Client: My target is the YubB ferredoxin-like domain-containing protein from Alphaproteobacteria.

Target sequence: MADRVSASIVLGGTMSAADYAELTELIALEGLSIEWDGEPFEPEHRNVGEPLSLCAHEVAFGRFEALEAWCREKRIVYSRWSGSYAGQWGGERVVFSGDGEPAWFAADEDDCVMIGRETAEKLGSMEAIRAHFDAADAKVPPLVVEGSLPERPAA

Starting nanobody, numbered sequentially: QVQLQESGGGLVQPGGSLRLSCAASGFTFSDYAMYWVRQAPEKGLEWVSTIDKAGTFSYYKDSVKGRFTVSRDNAKNTLYLQMNSLKPEDAAQYYCARGILSLLEDIYRGQGTQVTVSS

This is the structural model for those sequences.
Amino acid sequence: MADRVSASIVLGGTMSAADYAELTELIALEGLSIEWDGEPFEPEHRNVGEPLSLCAHEVAFGRFEALEAWCREKRIVYSRWSGSYAGQWGGERVVFSGDGEPAWFAADEDDCVMIGRETAEKLGSMEAIRAHFDAADAKVPPLVVEGSLPERPAA
Amino acid sequence: QVQLQESGGGLVQPGGSLRLSCAASGFTFSDYAMYWVRQAPEKGLEWVSTIDKAGTFSYYKDSVKGRFTVSRDNAKNTLYLQMNSLKPEDAAQYYCARGILSLLEDIYRGQGTQVTVSS
Repeated sequence: MADRVSASIVLGGTMSAADYAELTELIALEGLSIEWDGEPFEPEHRNVGEPLSLCAHEVAFGRFEALEAWCREKRIVYSRWSGSYAGQWGGERVVFSGDGEPAWFAADEDDCVMIGRETAEKLGSMEAIRAHFDAADAKVPPLVVEGSLPERPAA
Repeated sequence: QVQLQESGGGLVQPGGSLRLSCAASGFTFSDYAMYWVRQAPEKGLEWVSTIDKAGTFSYYKDSVKGRFTVSRDNAKNTLYLQMNSLKPEDAAQYYCARGILSLLEDIYRGQGTQVTVSS
């Protein structure tokens, strides 16, 4: 039985219509919604000009494995939060800035990044501590789909 | 009922290739996305690859991109995983699966096929 927690992800960047089709299929495969306990994502749920925010309860290990891998391949910025699993791990935020490796940050149940004494001592200065929080707070750009296709008809 | 049977595993040297197959029955195969997952001894179940129901989109774990190719033949109810440039860390029991990836225990899977990579 996989350990499960609530998790959310915010993603953004510029992509082709073809990449957006890949993204929407993958969101459906992961069973994500734009709100807690909401209906499965549909393209009309997206707010143009904003990053795309998605969430789910009961996420195995708090990670959206396929979606996060896809974002890294496509250089799509994301910030993923997951809650703690009692006695096993704490809450976390993982940030991918569009290039390089994702960065990991401890976070509480409200997705507030925090550090403990050991981390503060390893960082060793207020300058390094500020840089740590600035990296965790890196903004996710709006999701932009080039040559956008019409949203699915309402009726 | 849903039945999935994996085959094609075996012993291969590093850098070698294997092609896994998964025969599906008991459901309309072409209506479902399919996954490959794997499990090494004393490790948890690990997602490897996903393919949508039409075979139009495929998705891969970072460590296998460019080496593994998932495909499907909906007329034969069969899922495939072509594994090239195999590494010792790819050694595992491989399973094909149907379900929601984020809910691993709700997936249907077969008994698996063993891939061993050793010199």

Consultant: Every structure and binding outcome here is a computed prediction rather than a measurement.

Client: The first candidate is S102G. In the binder's CDR3, S102 hydrogen-bonds to the backbones of target E30 and A60. True or false: this mutation boosts affinity.

Consultant: False; predicted affinity goes down, and no reliable pose emerges. Glycine removes the hydroxyl and may make the loop too flexible.

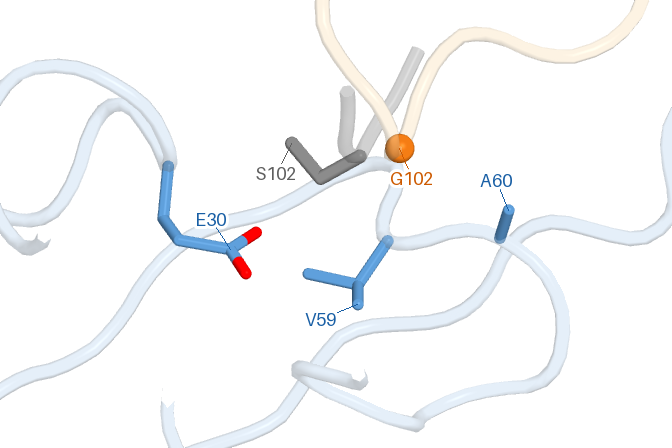
S102G, old side chain in gray and new residue in orange, with target E30, V59 and A60 in blue. These views use one predicted model apiece and draw its polar contacts as dashes; a bond that most other predictions lack is treated as absent in the text.

Client: Next, S102Y comes with F57V in CDR2, where F57 rests on target A21, E22 and E25. Should I expect a boost?

Consultant: No, expect a steep decline, with no dependable pose. Valine may cover too little of the helix, or tyrosine may crowd the serine's site.

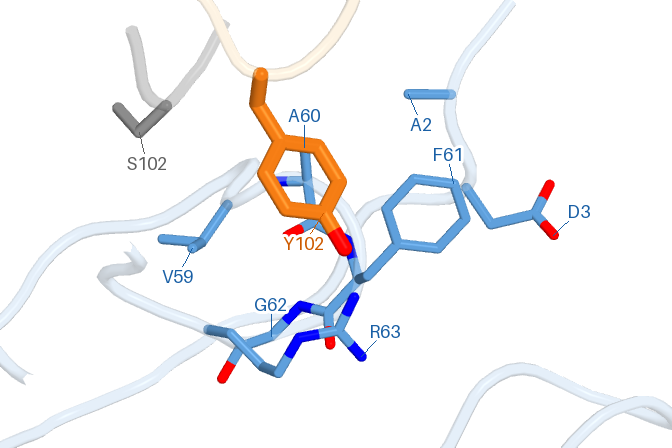
S102Y laid onto the baseline pose, near target V59, A60, F61 and R63.

Client: In CDR3, L101 grazes target L29, E30 and A66, while L103 lies against R4 and E58. Is L101H with L103W worse than the baseline?

Consultant: No, it is predicted to be equivalent, so the baseline stands. The pose shifts: H101 bonds to target E30's backbone and contacts E58, and W103 meets A60. Binder Y59 and S102 each lose a hydrogen bond, perhaps offsetting the gains.

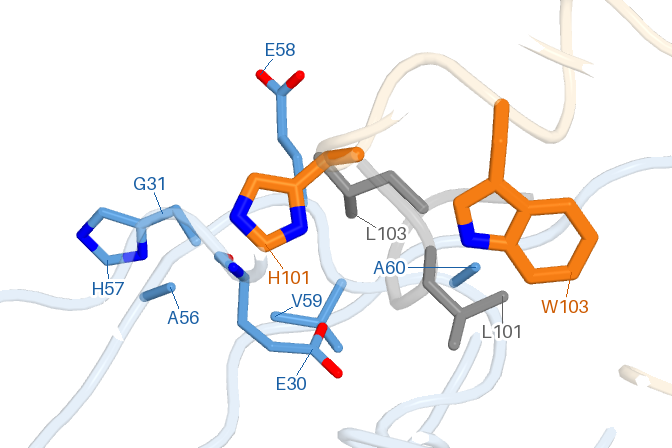
L101H and L103W near target E30, E58 and A60, with the old binder laid onto the new pose.

Client: In CDR3, I100 contacts target E30, and E105 brushes M1 and R4. If I drop I100A with E105D, do I miss a better binder?

Consultant: No, drop it; predicted binding falls sharply and the pose is uncertain. Alanine may give up useful packing, though this pair doesn't isolate it.

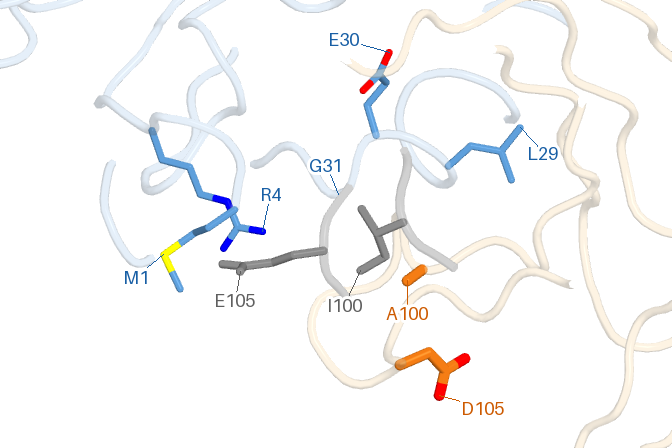
I100A and E105D laid onto the baseline pose, near target M1, R4 and E30.

Client: D52 in CDR2 presses against target E25, acid beside acid. True or false: D52Y boosts affinity.

Consultant: False; computed affinity drops, without a trustworthy pose. The like charge is gone, but the ring may be too large here.

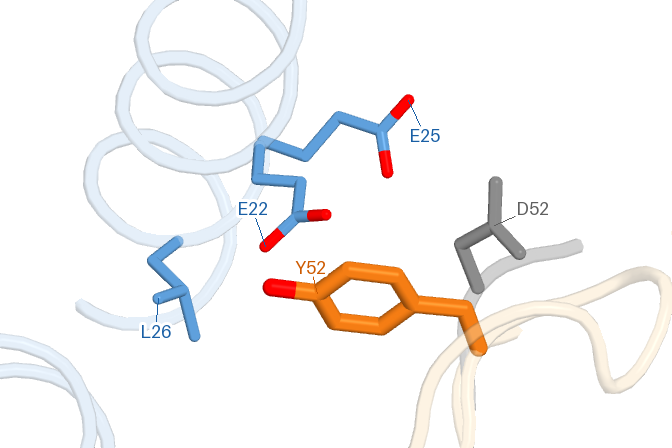
D52Y with target E22, E25 and L26.

Client: Should I expect a boost from D52H, beside that same E25?

Consultant: No, expect a decline. The pose is again unresolved, and even this smaller ring may lack room.

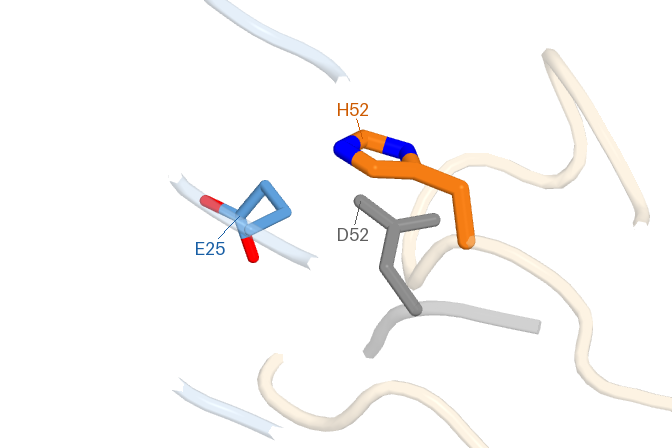
D52H with target E25.

Client: Is D52G, which removes the side chain facing E25, worse than the baseline?

Consultant: No, it is predicted to be far better and becomes the baseline. G52 only skims target E25, which now hydrogen-bonds to the backbone of binder K53. Binder F57 gains target L26, and Y59 bonds to E22's side chain instead of its backbone. Glycine probably relieves the repulsion without the bulk of a ring.

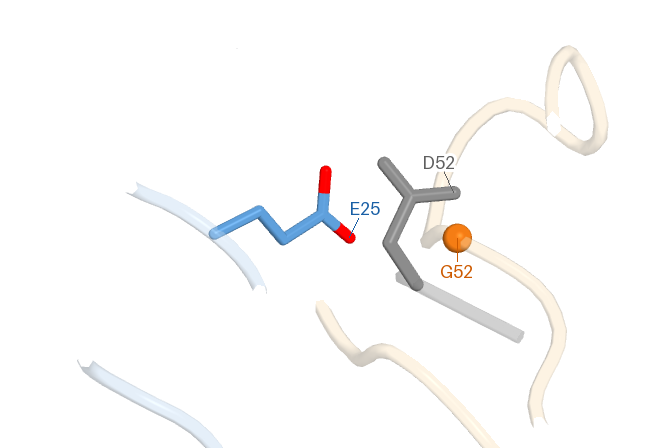
D52G with target E25.

Client: Binder E105 now rests on target M1. Would skipping E105D mean missing a better binder?

Consultant: No, modelled binding is about the same, so E105 stays. The shorter aspartate makes no lasting contact, and binder L101 and L103 lose target A66 and E58, respectively. Those contacts seem to matter little.

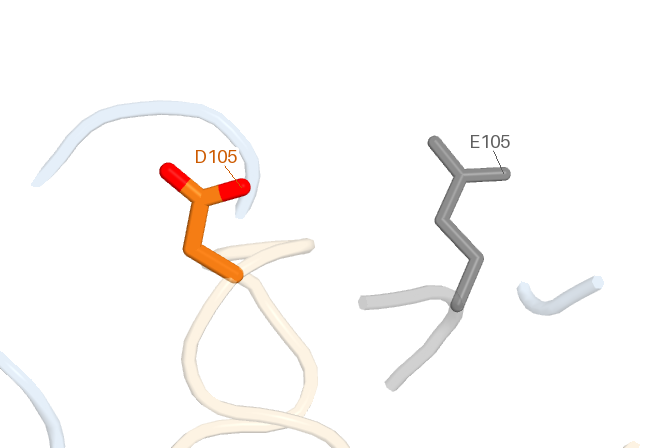
E105D, with the old binder laid onto the new pose and no target residue close enough to draw.

Client: G52 skims target E25, and E105 meets M1. True or false: G52Y with E105L boosts affinity.

Consultant: False; predicted affinity plunges, leaving no credible pose. Tyrosine at 52 already fares poorly alone, so crowding is the likely cause. Leucine's effect is unclear.

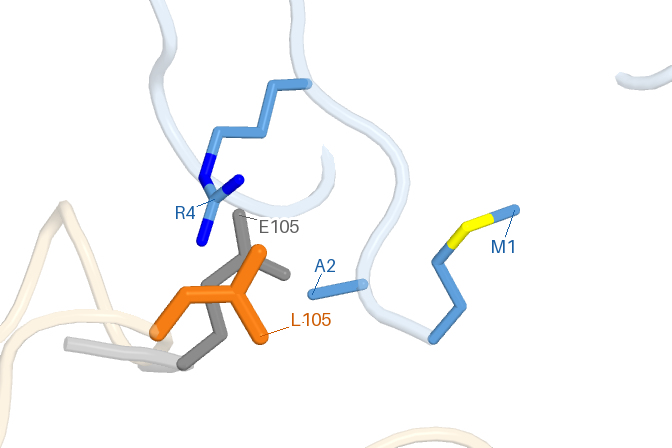
E105L with target M1, A2 and R4.

Client: I100 now contacts target G31, while S102 bonds to E30 and A60 and touches target V59. Should I expect I100W with S102F to help?

Consultant: No, expect a large decline, with no settled pose. Phenylalanine lacks serine's hydroxyl, and two large rings may overfill this site, but neither can be blamed alone.

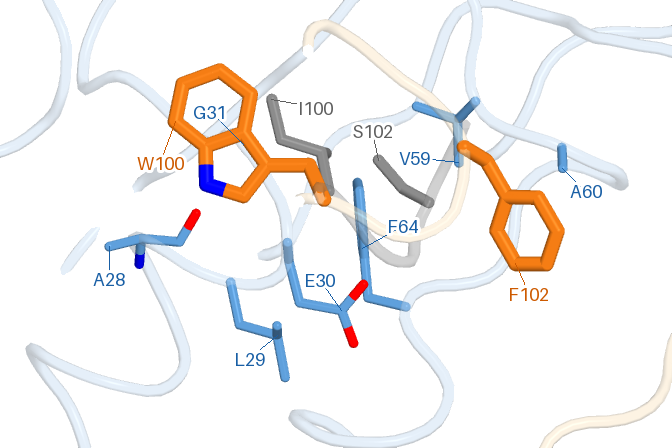
I100W and S102F laid onto the baseline pose, near target E30, G31, V59 and A60.

Client: Binder F57 covers target E22, E25 and L26, and E105 meets M1. Is F57H with E105D worse than the baseline?

Consultant: Yes, far worse in the prediction, and its placement is uncertain. E105D alone changes little, which points to F57H. A smaller, polar ring probably covers the helix less well.

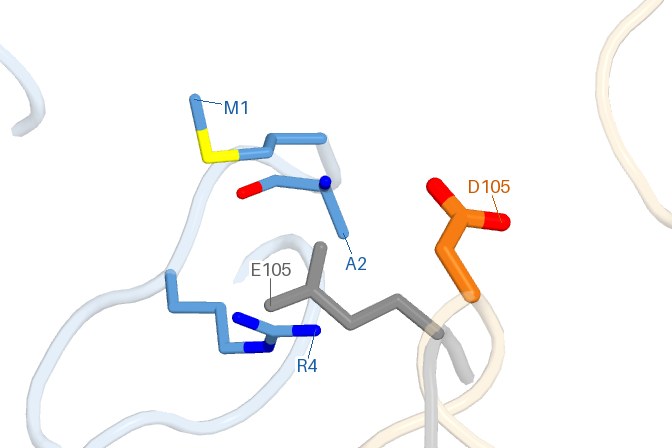
E105D with target M1, A2 and R4.

Client: In CDR2, Y59 bonds to target E22 and touches W70 and E73, while CDR3's I100 sits on target G31. Would dropping Y59I with I100Y cost me a better binder?

Consultant: Yes, keep it; predicted binding improves, making this the baseline. I59 gives up the hydrogen bond and nestles against target A69 and W70, while Y100 retains G31. A branched hydrophobe may suit that nonpolar patch, but either mutation could supply the gain.

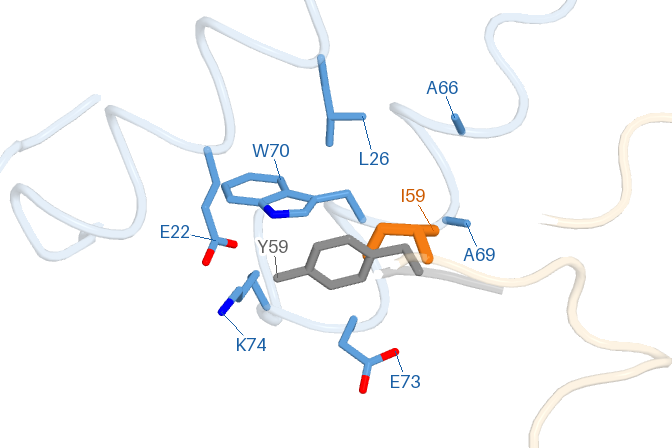
Y59I with target E22, A69, W70 and E73.

Client: Y35 in CDR1 leans on target L29. True or false: Y35M boosts affinity.

Consultant: False; computed affinity goes down. Methionine holds no stable contact, suggesting that the rigid ring reaches L29 better than a flexible chain.

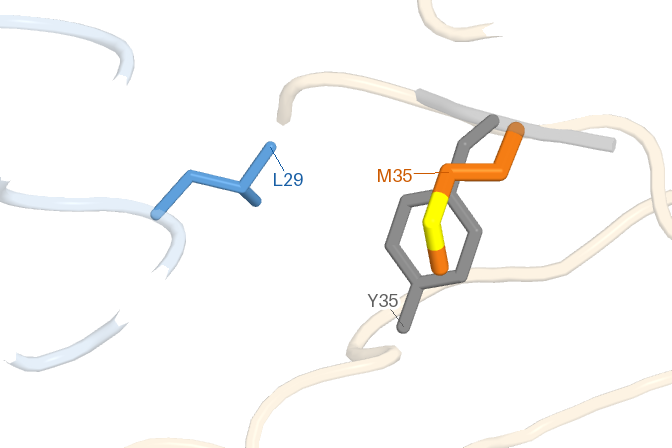
Y35M with target L29.

Client: I59 touches target A69 and W70, and E105 now just brushes R4. Should I expect a boost from I59V with E105K?

Consultant: Yes, a boost is predicted, and both join the baseline. Binder V59 contacts target A66 and W70, while K105 has no persistent partner. Binder S102 now bonds to target E30's side chain and R63's backbone. Valine may fit more snugly, or lysine may suit this acidic target from a distance; their shares are unknown.

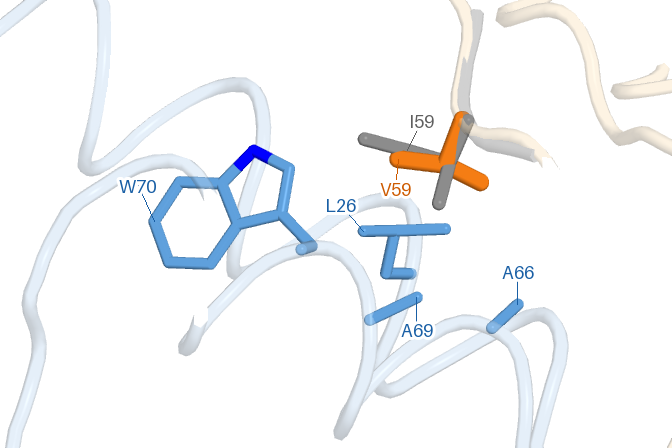
I59V with target L26, A66, A69 and W70.

Client: Binder F57 still covers target E22, E25 and L26. Is F57N worse than the baseline?

Consultant: Yes, it is predicted to be worse. N57 touches E22 and hydrogen-bonds to its backbone and to E25, but binder K53 loses its packing against E25. The new bonds apparently cannot replace a broad nonpolar face.

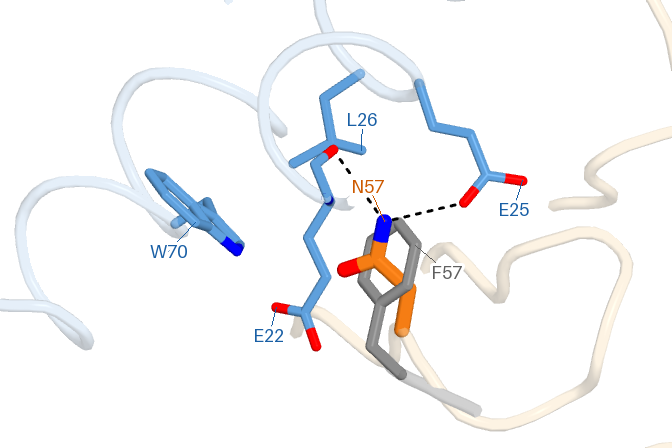
F57N with target E22, E25, L26 and W70.

Client: What about F57H alone, on that same patch? Would leaving it out mean missing a better binder?

Consultant: No, leave it out; modelled binding declines steeply. The histidine keeps only target E22. It has neither phenylalanine's coverage nor asparagine's hydrogen bonds, which may explain the larger loss.

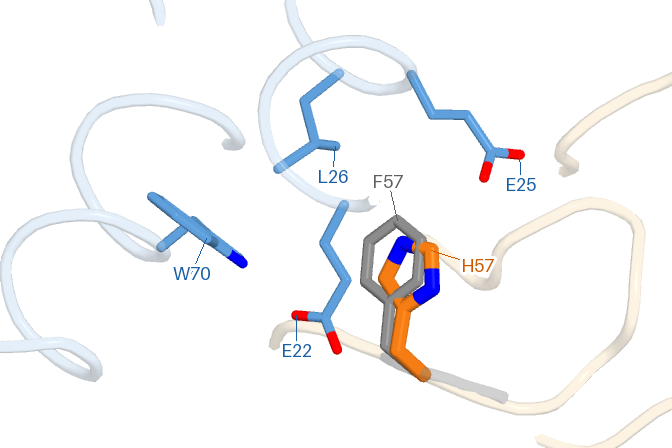
F57H with target E22, E25, L26 and W70.

Client: In CDR3, G99 grazes target L29 and Y100 rests on G31. True or false: G99L with Y100W boosts affinity.

Consultant: False; predicted affinity falls. L99 finds no steady partner, and W100 only brushes target L29 and E30. Binder L101 loses its backbone bond to L29, and L103 leaves target V59, so the added bulk may displace the loop.

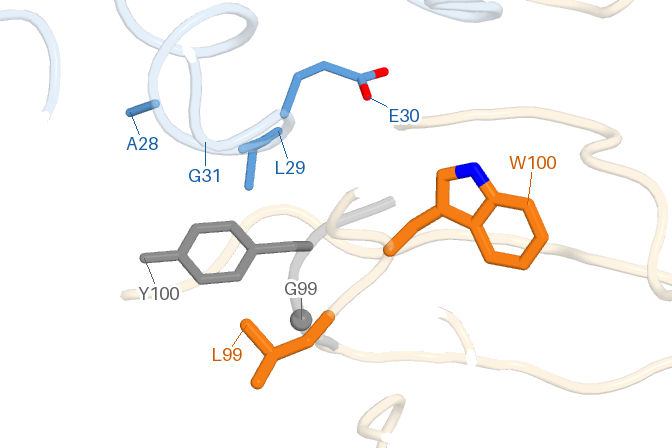
G99L and Y100W with target A28, L29, E30 and G31.

Client: Which candidate is best overall?

Consultant: The one carrying D52G, Y59V, I100Y and E105K, which is predicted to bind far better than the start, with a confidently modelled interface.

Its sequence: QVQLQESGGGLVQPGGSLRLSCAASGFTFSDYAMYWVRQAPEKGLEWVSTIGKAGTFSVYKDSVKGRFTVSRDNAKNTLYLQMNSLKPEDAAQYYCARGYLSLLKDIYRGQGTQVTVSS

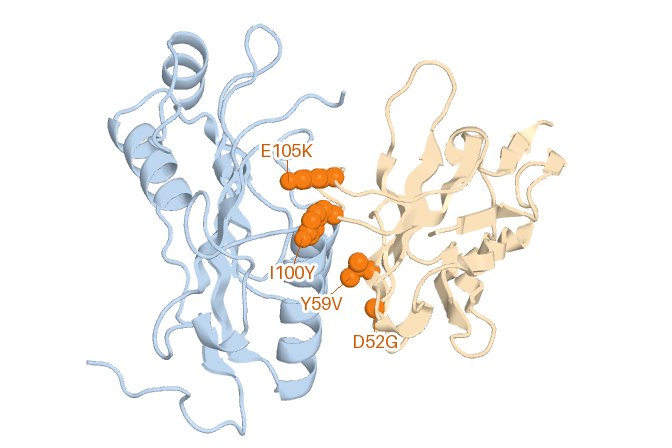
The final complex, target pale blue and binder pale orange, with side chains that differ from the start as orange spheres.

Client: So what does this target want from a binder?

Consultant: In CDR2, the predictions favor glycine at 52 beside target E25, rather than an acid or a ring, and phenylalanine at 57 across E22, E25 and L26. They also favor tyrosine at 35 against target L29, and a small, polar serine at 102 bonding to E30, A60 and R63. Binder V59, a compact hydrophobe against target A66 and W70, is supported only by paired mutations, as are Y100 and K105.

Around these, binder L101, L103 and L104 lie against the target, W47 covers target E65, A66 and A69, and binder K61, D62 and K65 form salt bridges with target E65, R72 and E73, respectively. No candidate varies those framework positions.

The predictions argue against polar replacements at 57 and, less certainly, against bulky pairs of mutations among positions 99, 100 and 102.